# Designing a minibinder against an OsmC family protein

The target was an OsmC family protein from Geobacteraceae.

Target sequence: MKIDISFEGGQKVAASFPDGLQMLTDQPGADGAPGEAPTPFAYFLGSIGTCAGIYVLEFCKARQIPTDRVSLTQHIEFELDQQGKRRVSKVGLTINLPPEFPERYQKAIVKAAELCSVKKAIMHPPEFVVDYQVV

Starting binder sequence: SNVEERYRYYIRRLNRAIRRAKRKGDADKADGLEVARDFLQIAHRNGNAEDLFDKIQKVLELAADDSVDGFFEKRLDIFN

The predicted pose of the binder on its target:
Amino acid sequence: MKIDISFEGGQKVAASFPDGLQMLTDQPGADGAPGEAPTPFAYFLGSIGTCAGIYVLEFCKARQIPTDRVSLTQHIEFELDQQGKRRVSKVGLTINLPPEFPERYQKAIVKAAELCSVKKAIMHPPEFVVDYQVV
Amino acid sequence: SNVEERYRYYIRRLNRAIRRAKRKGDADKADGLEVARDFLQIAHRNGNAEDLFDKIQKVLELAADDSVDGFFEKRLDIFN
């Protein structure tokens, strides 16, 4: 799979996917004001939550469980590494279930969320290679 | 591809096991097998079916053991 990266003006960077979908990133302003889009790192964190979310959604659909009162809350914890730099130390997900959610499926929906492919890529990181070419 | 062939193979085995459990009136086993099939189908739609093949094999082996009580709960432990 090939993803094209382009510069869209200011600090905006876009990713274009083979299906024609696009993702835009930005940076906060010098005064800390929000940019016009999430940062690349915010998208990384958000992708963990939405990946777990699609598994929860599809599980509910397969079991004919309404999702209008089902949600997820993602919690991010940071700690300092050995060099004093902040690193993500924990990613937690809580599935918020209404009282009418079948008790029989409470453990199963947690397992469905744990099937997330983004979590797998973090646990088994790919090789990272950077190079150049002159065109 | 090899992944698609293995996916179809395990779906067929799960469907047969579900039908057998329903014929025997074992609602606990049938429901547990249906949830396992849901996991495999969801993983397949998200490009992750291969991660589940060994776990689904263990679920099917547990289902074939007629001496097992509490199948629905015990098969969840396979996904830990």
């Amino acid at each position: 799979m090939k993803i094209d990266i382009s510069f869209e003006g200011g600090q905006k960077v876009a990713a274009s996917f083979p299906d024609g979908l696009q993702m835009l990133t930005d940076q906060p302003g010098a005064d800390g004001a929000p940019g016009e889009a999430p940062t690349p790192f915010a998208y990384f964190l958000g992708s963990i939550g939405t990946c777990a979310g699609i598994y929860v959604l599809e599980f509910c659909k397969a079991r004919q469980i309404p999702t209008d009162r089902v949600s997820l809350t993602q919690h991010i914890e940071f700690e300092l590494d050995q060099q004093g730099k902040r690193r993500v130390s924990k990613v937690g997900l809580t599935i918020n279930l209404p009282p009418e959610f079948p008790e029989r499926y409470q453990k199963a929906i947690v397992k469905a969320a744990e099937l997330c492919s983004v979590k797998k890529a973090i646990m088994h990181p790919p090789e990272f290679v950077v190079d150049y070419q002159v065109v | 591809s090899n992944v698609e062939e293995r996916y179809r193979y395990y779906i067929r085995r799960l469907n047969r096991a579900i039908r057998r459990a329903k014929r025997k009136g074992d609602a606990d086993k049938a429901d547990g097998l249906e949830v396992a099939r849901d996991f495999l189908q969801i993983a397949h739609r998200n490009g992750n079916a291969e991660d589940l093949f060994d776990k689904i094999q263990k679920v099917l082996e547990l289902a074939a053991d007629d001496s097992v009580d509490g199948f629905f709960e015990k098969r969840l432990d396979i996904f830990n």

All structures and binding outcomes described here were computed rather than measured.

## Trial 1

The replacements D31→E, E34→R and R45→Y all fell in the binder's second helix. The original residues formed salt bridges with target R104, R63 and E58, respectively. Together, the replacements were expected to lower affinity, so the starting design remained the incumbent.

The variant could not be placed reliably on the target. Arginine facing target R63 may have caused repulsion, and tyrosine could not keep a salt bridge, but the effects were not separated.

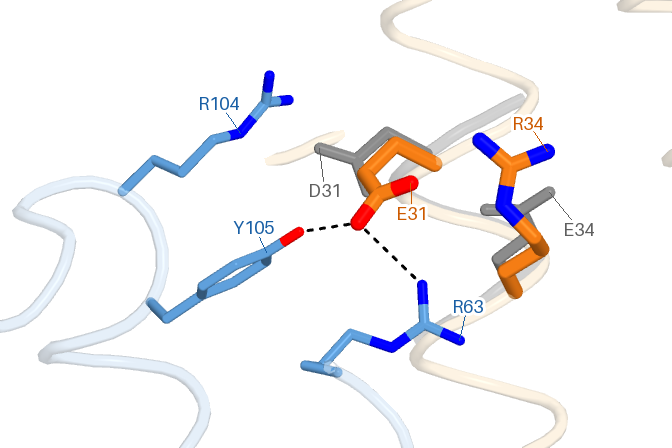
Binder D31→E and E34→R near target R63, R104 and Y105, with old side chains gray, new ones orange and target residues blue. Only one of the repeated predictions is pictured each time, with dashes for its possible hydrogen bonds; the text follows the consensus of the predictions, so the two can differ.

## Trial 2

Binder I42→L altered a second-helix residue resting against target Y55, E58 and F59, while N80→L replaced a terminal hydrogen-bond partner of target K111. Of the two designs, the better predicted binder was the incumbent.

No dependable bound structure emerged. Leucine branches differently from isoleucine and lacks asparagine's amide, so either altered shape or a lost hydrogen bond could have mattered.

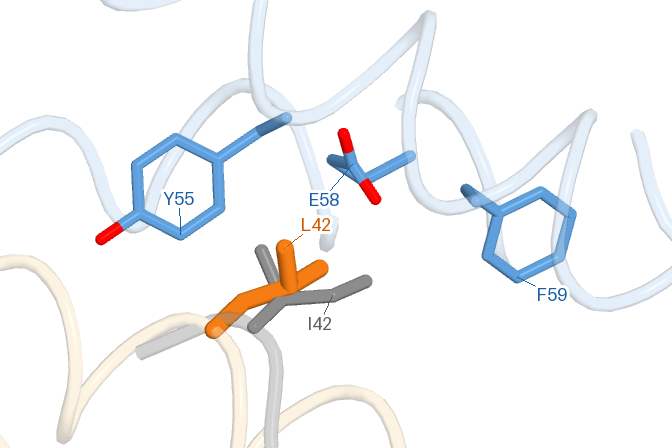
Binder I42→L beside target Y55, E58 and F59.

## Trial 3

The binder received D31→L and L52→F. Besides its salt bridge, D31 had hydrogen-bonded to target Y105; L52, in the third helix, lay against target L115. The prediction classed the pair as affinity-reducing.

The new contacts were uncertain. Leucine could supply neither polar interaction, and phenylalanine may have been too bulky.

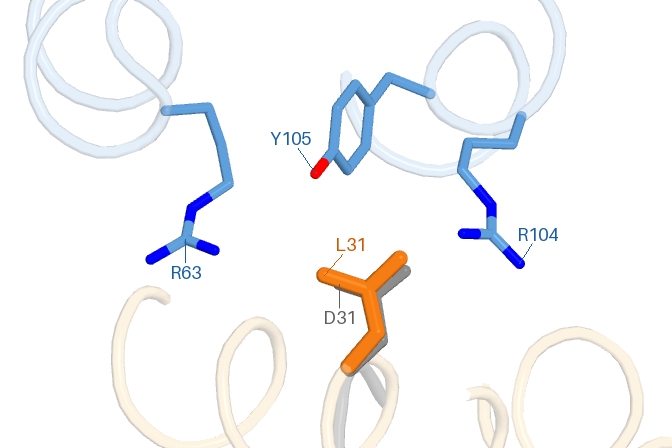
Binder D31→L near target R63, R104 and Y105.

## Trial 4

S67→E changed a binder loop residue with no lasting target contact. Introducing it was predicted to leave binding about the same, and it was not kept.

Glutamate found no steady partner either, which probably explained why the added charge mattered little.

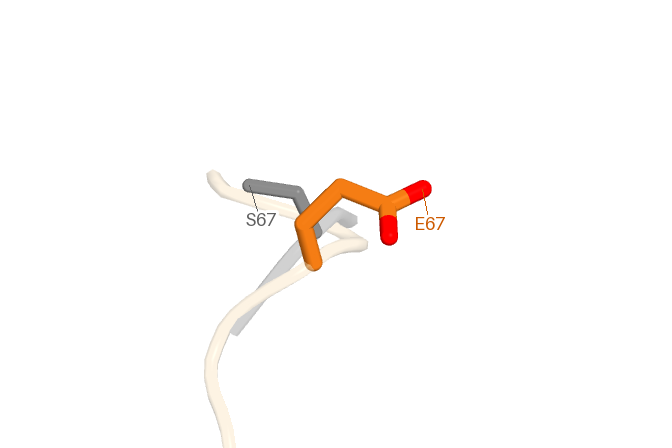
Binder S67→E, with no target residue close enough to show.

## Trial 5

Binder D31→E, facing target R104 and Y105, was paired with F39→W. From the second helix, F39 nestled among target F59, A108, K111, A112 and L115. The pair was expected to lower affinity and was discarded.

The modelled complex was unreliable. Tryptophan may have overfilled this largely nonpolar patch, though it was not tried alone.

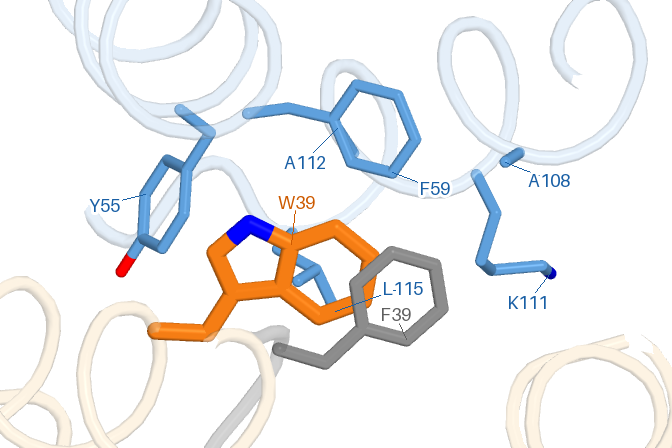
Binder F39→W among target Y55, F59, A108, K111, A112 and L115.

## Trial 6

D31→I, F39→V and I42→M changed the binder's salt-bridge partner for target R104 and both residues lying against target F59. Between incumbent and variant, predicted binding favored the incumbent.

No trustworthy arrangement was found. Loss of charge, valine's shorter reach and methionine's flexibility were all plausible costs.

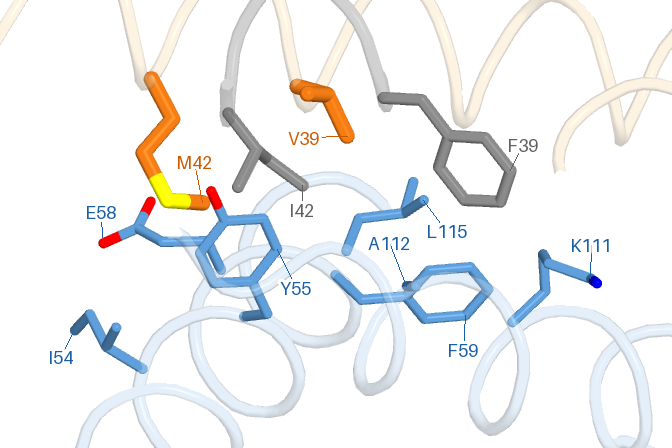
Binder F39→V and I42→M near target Y55, E58, F59 and L115.

## Trial 7

Binder R45→M removed the arginine that paired with target E58. The replacement was computed to be roughly affinity-neutral, and arginine stayed.

Methionine lay against E58 without a salt bridge. Either packing compensated, or the charge pair was worth little, as is common where water competes for charged groups.

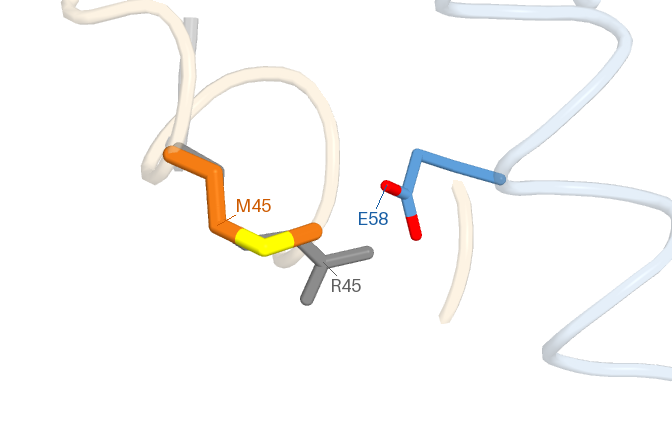
Binder R45→M beside target E58.

## Trial 8

N46→H changed a residue in the binder's second helix that touched target Y55 and hydrogen-bonded to target E58. Introducing it was predicted to raise binding, and the variant became the incumbent.

Histidine kept the hydrogen bond and spread across target I54, Y55 and E58. Its ring apparently added useful packing while preserving polar bonding, outweighing the loss of a hydrogen bond between binder N48 and target S117.

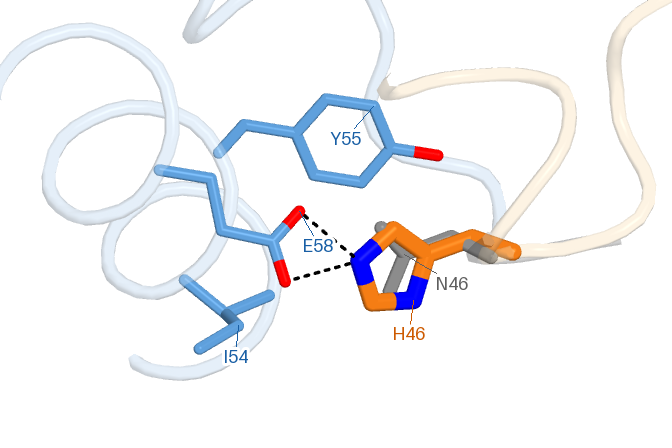
Binder N46→H beside target I54, Y55 and E58.

## Trial 9

Binder D31→E, opposite target R104 and Y105, was combined with K58→R, at a third-helix binder position without steady target contact. The pair was expected to leave affinity essentially intact and was not adopted.

E31 reproduced aspartate's packing, salt bridge and hydrogen bond, while binder R58 remained unengaged. The site seemed to accept either length of acidic side chain.

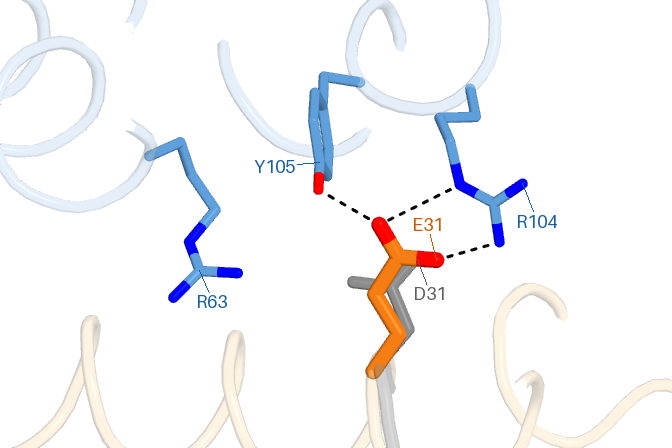
Binder D31→E near target R63, R104 and Y105.

## Trial 10

The binder received H46→N, N48→Q and N80→Q. H46 had covered target I54, Y55 and E58, while N48 and N80 hydrogen-bonded to target Y55 and K111, respectively. Of the two designs, the incumbent was by far the better predicted binder.

The variant's position was uncertain. Beyond the loss of the histidine ring, lengthening both amides may have moved them out of hydrogen-bonding alignment.

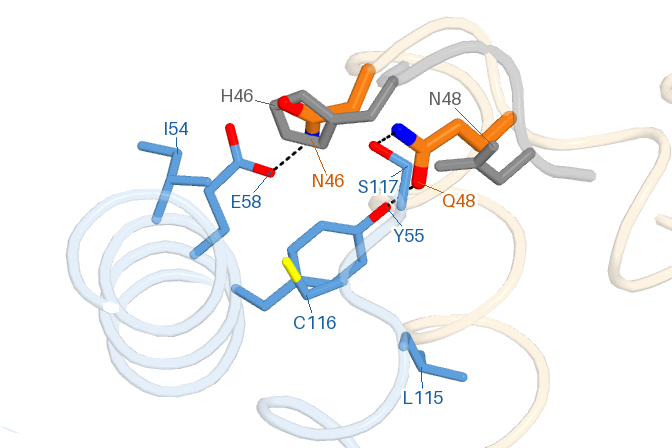
Binder H46→N and N48→Q near target I54, Y55, E58 and S117.

## Trial 11

Binder K58→R was tried alone, replacing a lysine with no persistent target partner. The prediction classed it as approximately affinity-neutral, so lysine remained.

Arginine likewise made no steady contact. Read alongside trial 9, this suggested that D31→E was also nearly neutral.

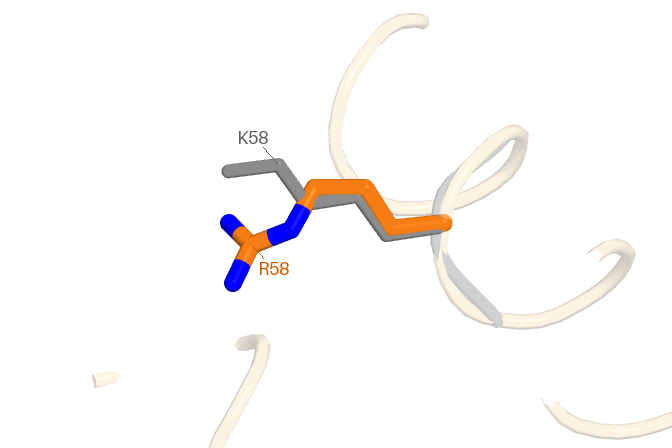
Binder K58→R, with no target residue near enough to draw.

## Trial 12

D31→E was paired with A43→S in the binder's second helix. D31 engaged target R104 and Y105, whereas A43 only grazed target Y55. Introducing both was predicted to raise binding, and both were carried forward.

E31 kept the same contacts, S43 brushed target Y55 and L115, and binder L52 lost its packing against L115. The earlier neutral results pointed toward serine as the contributor, but it was not isolated, and the contacts did not explain the gain.

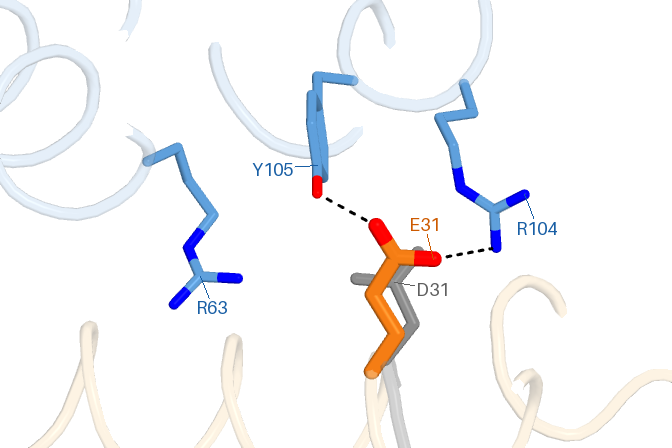
Binder D31→E alongside target R63, R104 and Y105.

## Trial 13

The binder received F39→R, S43→L and L76→A. F39 occupied the patch around target F59 and A112, S43 skimmed target Y55 and L115, and fourth-helix L76 leaned on target K107, A108 and K111. The combination was expected to lower affinity greatly.

No reliable complex resulted. Burying a charge, crowding a small position and shortening a packing side chain could each have contributed.

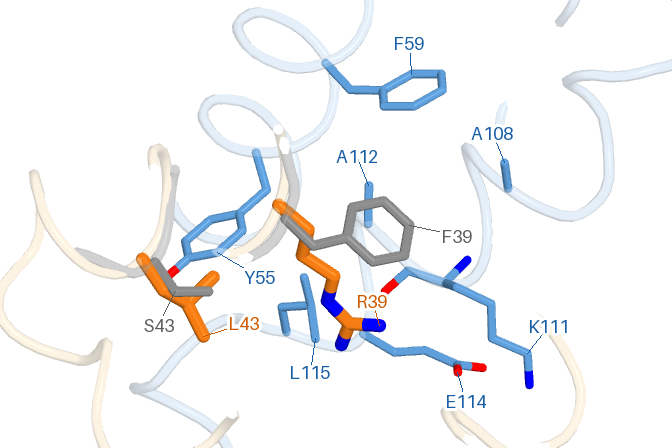
Binder F39→R and S43→L, overlaid on the incumbent's pose, near target Y55, F59, K111 and L115.

## Trial 14

F39→Y added a hydroxyl to the binder ring seated among target F59, A108, K111, A112 and L115. Neither design was the clearly better predicted binder, so phenylalanine stayed.

Tyrosine retained most of the packing and hydrogen-bonded to the backbone of target A108, while binder N48 gained contact with target S117. The new bond perhaps only repaid the cost of stripping water from the hydroxyl.

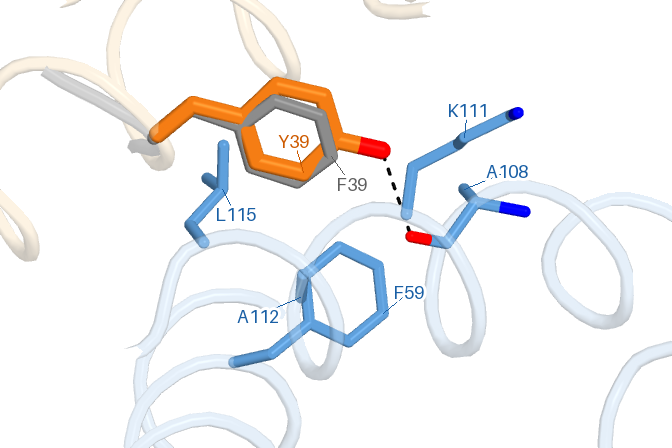
Binder F39→Y among target F59, A108, K111, A112 and L115.

## Trial 15

Binder H46→N, on its own, removed the ring lying across target I54, Y55 and E58. The reversal was computed to be affinity-reducing, and histidine was retained.

Asparagine still hydrogen-bonded to E58 but packed only against Y55. Since both side chains made the bond, histidine's broader packing was its likely advantage.

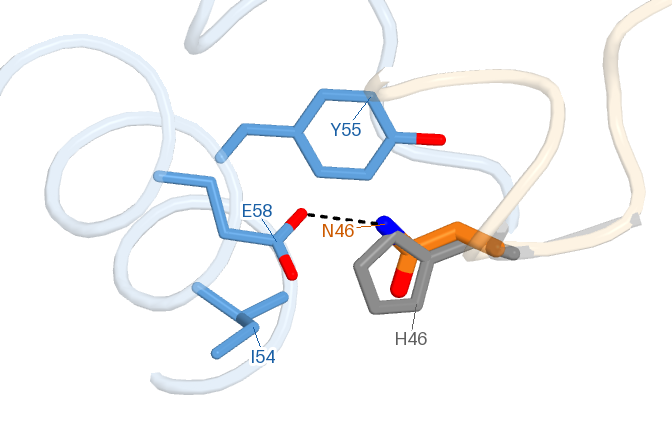
Binder H46→N beside target I54, Y55 and E58.

## Trial 16

Binder S43→Y replaced the serine in glancing contact with target Y55 and L115. Introducing it was predicted to lower binding sharply, and serine stayed.

Tyrosine pressed against both residues, but binder F39 lost contact with target L115, and binder L76 with target K107. The large ring probably wedged the surfaces apart, gaining local contact at the expense of the wider fit.

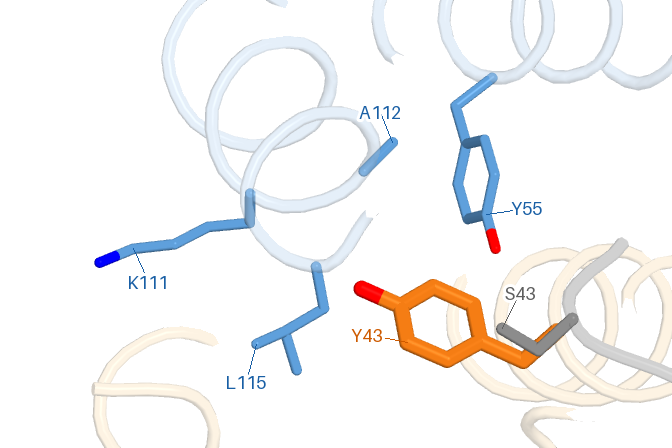
Binder S43→Y near target Y55, K111, A112 and L115.

## Trial 17

I42→Y, D51→Y and F72→Q changed the binder's second, third and fourth helices. I42 had touched target Y55, E58 and F59, D51 formed a salt bridge with target K120, and F72 rested on target R104 and Y105. Predicted binding favored the incumbent over the variant by a wide margin.

The new contacts could not be established. Crowding at 42, lost charge at 51 and lost aromatic packing at 72 were all possible causes.

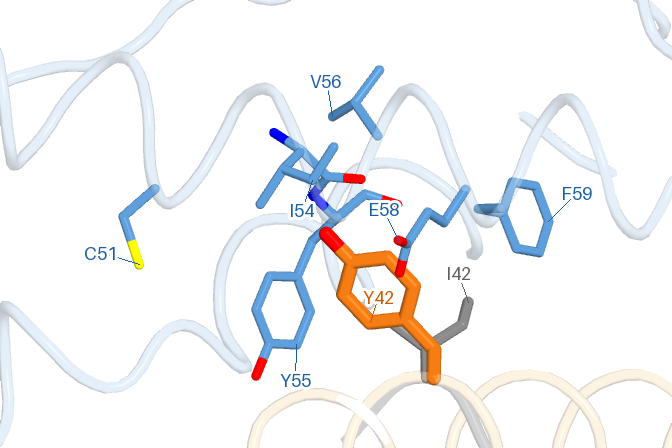
Binder I42→Y, overlaid on the incumbent's pose, near target I54, Y55, E58 and F59.

## Trial 18

Binder E5→R changed a first-helix residue without steady target contact, and F72→Y changed the ring against target R104 and Y105. The prediction classed the pair as about affinity-neutral, and neither was kept.

R5 remained unengaged. Y72 stayed against R104 and hydrogen-bonded to its backbone but no longer packed against Y105, possibly an even trade.

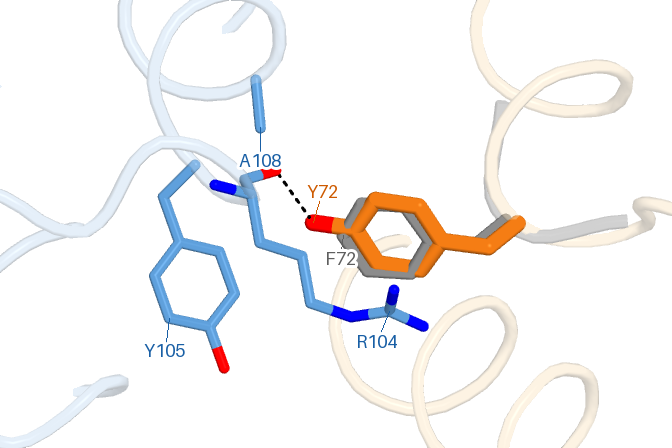
Binder F72→Y near target R104, Y105 and A108.

## Trial 19

Binder F72→Y, facing target R104 and Y105, was combined with D26→N in a loop and R75→M in the fourth helix. Neither D26 nor R75 had a steady target partner. Introducing all three was predicted to raise binding, making this variant the incumbent.

Y72 again bonded to the backbone of target R104, while N26 and M75 made no lasting target contact. Binder L52 regained target L115, and binder L76 lost target K111. Given trial 18, the accompanying replacements may have helped indirectly, perhaps by adjusting helix packing, but none could be credited alone.

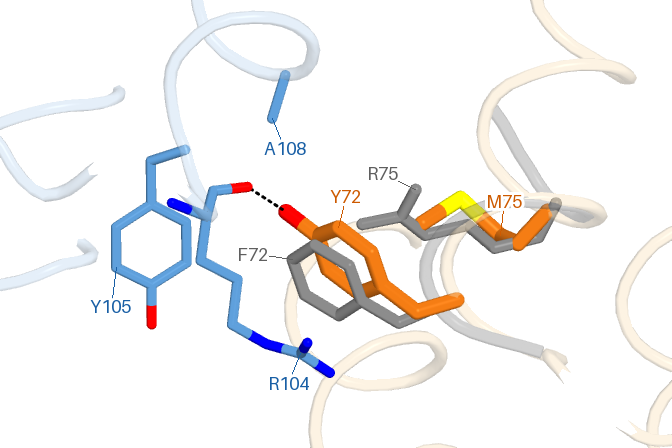
Binder F72→Y and R75→M near target R104, Y105 and A108.

## The best design

The design from trial 19 was the best overall and was predicted to bind far better than the start, with a confidently modelled interface. It carried D26→N, D31→E, A43→S, N46→H, F72→Y and R75→M.

Final binder sequence: SNVEERYRYYIRRLNRAIRRAKRKGNADKAEGLEVARDFLQISHRHGNAEDLFDKIQKVLELAADDSVDGFYEKMLDIFN

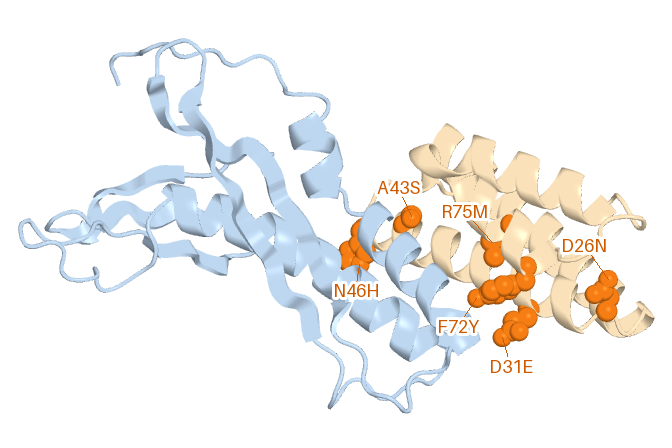
The whole final complex, with the target pale blue, the binder pale orange and side chains that differ from the start as orange spheres.

## What this target wanted from a binder

The predictions favored a closely fitting nonpolar center on the binder's second helix: phenylalanine or tyrosine at 39, isoleucine at 42 and a small residue such as serine at 43. The clearest preference was for histidine over asparagine at 46, against target I54, Y55 and E58, because it was tested alone in both directions.

Around that center, the favored designs set acids against the target's basic residues: binder D28 and E31 with target R104, binder E34 and D38 with target R63, binder D51 with target K120, and binder E73 with target K107. Binder N48 and N80 supplied hydrogen bonds, while L52, L76 and an aromatic ring at 72 added packing, although their separate contributions were not established. Binder position 45 accepted methionine as readily as arginine.

The predictions most directly disfavored a bulky tyrosine at binder position 43. Designs also fared worse when they removed the acids at 31, 34 or 51, put tryptophan, valine or arginine at 39, or replaced I42, N48, L76 or N80, though those warnings rested on combined replacements. Added contact tended to be favored only when the surrounding fit largely survived.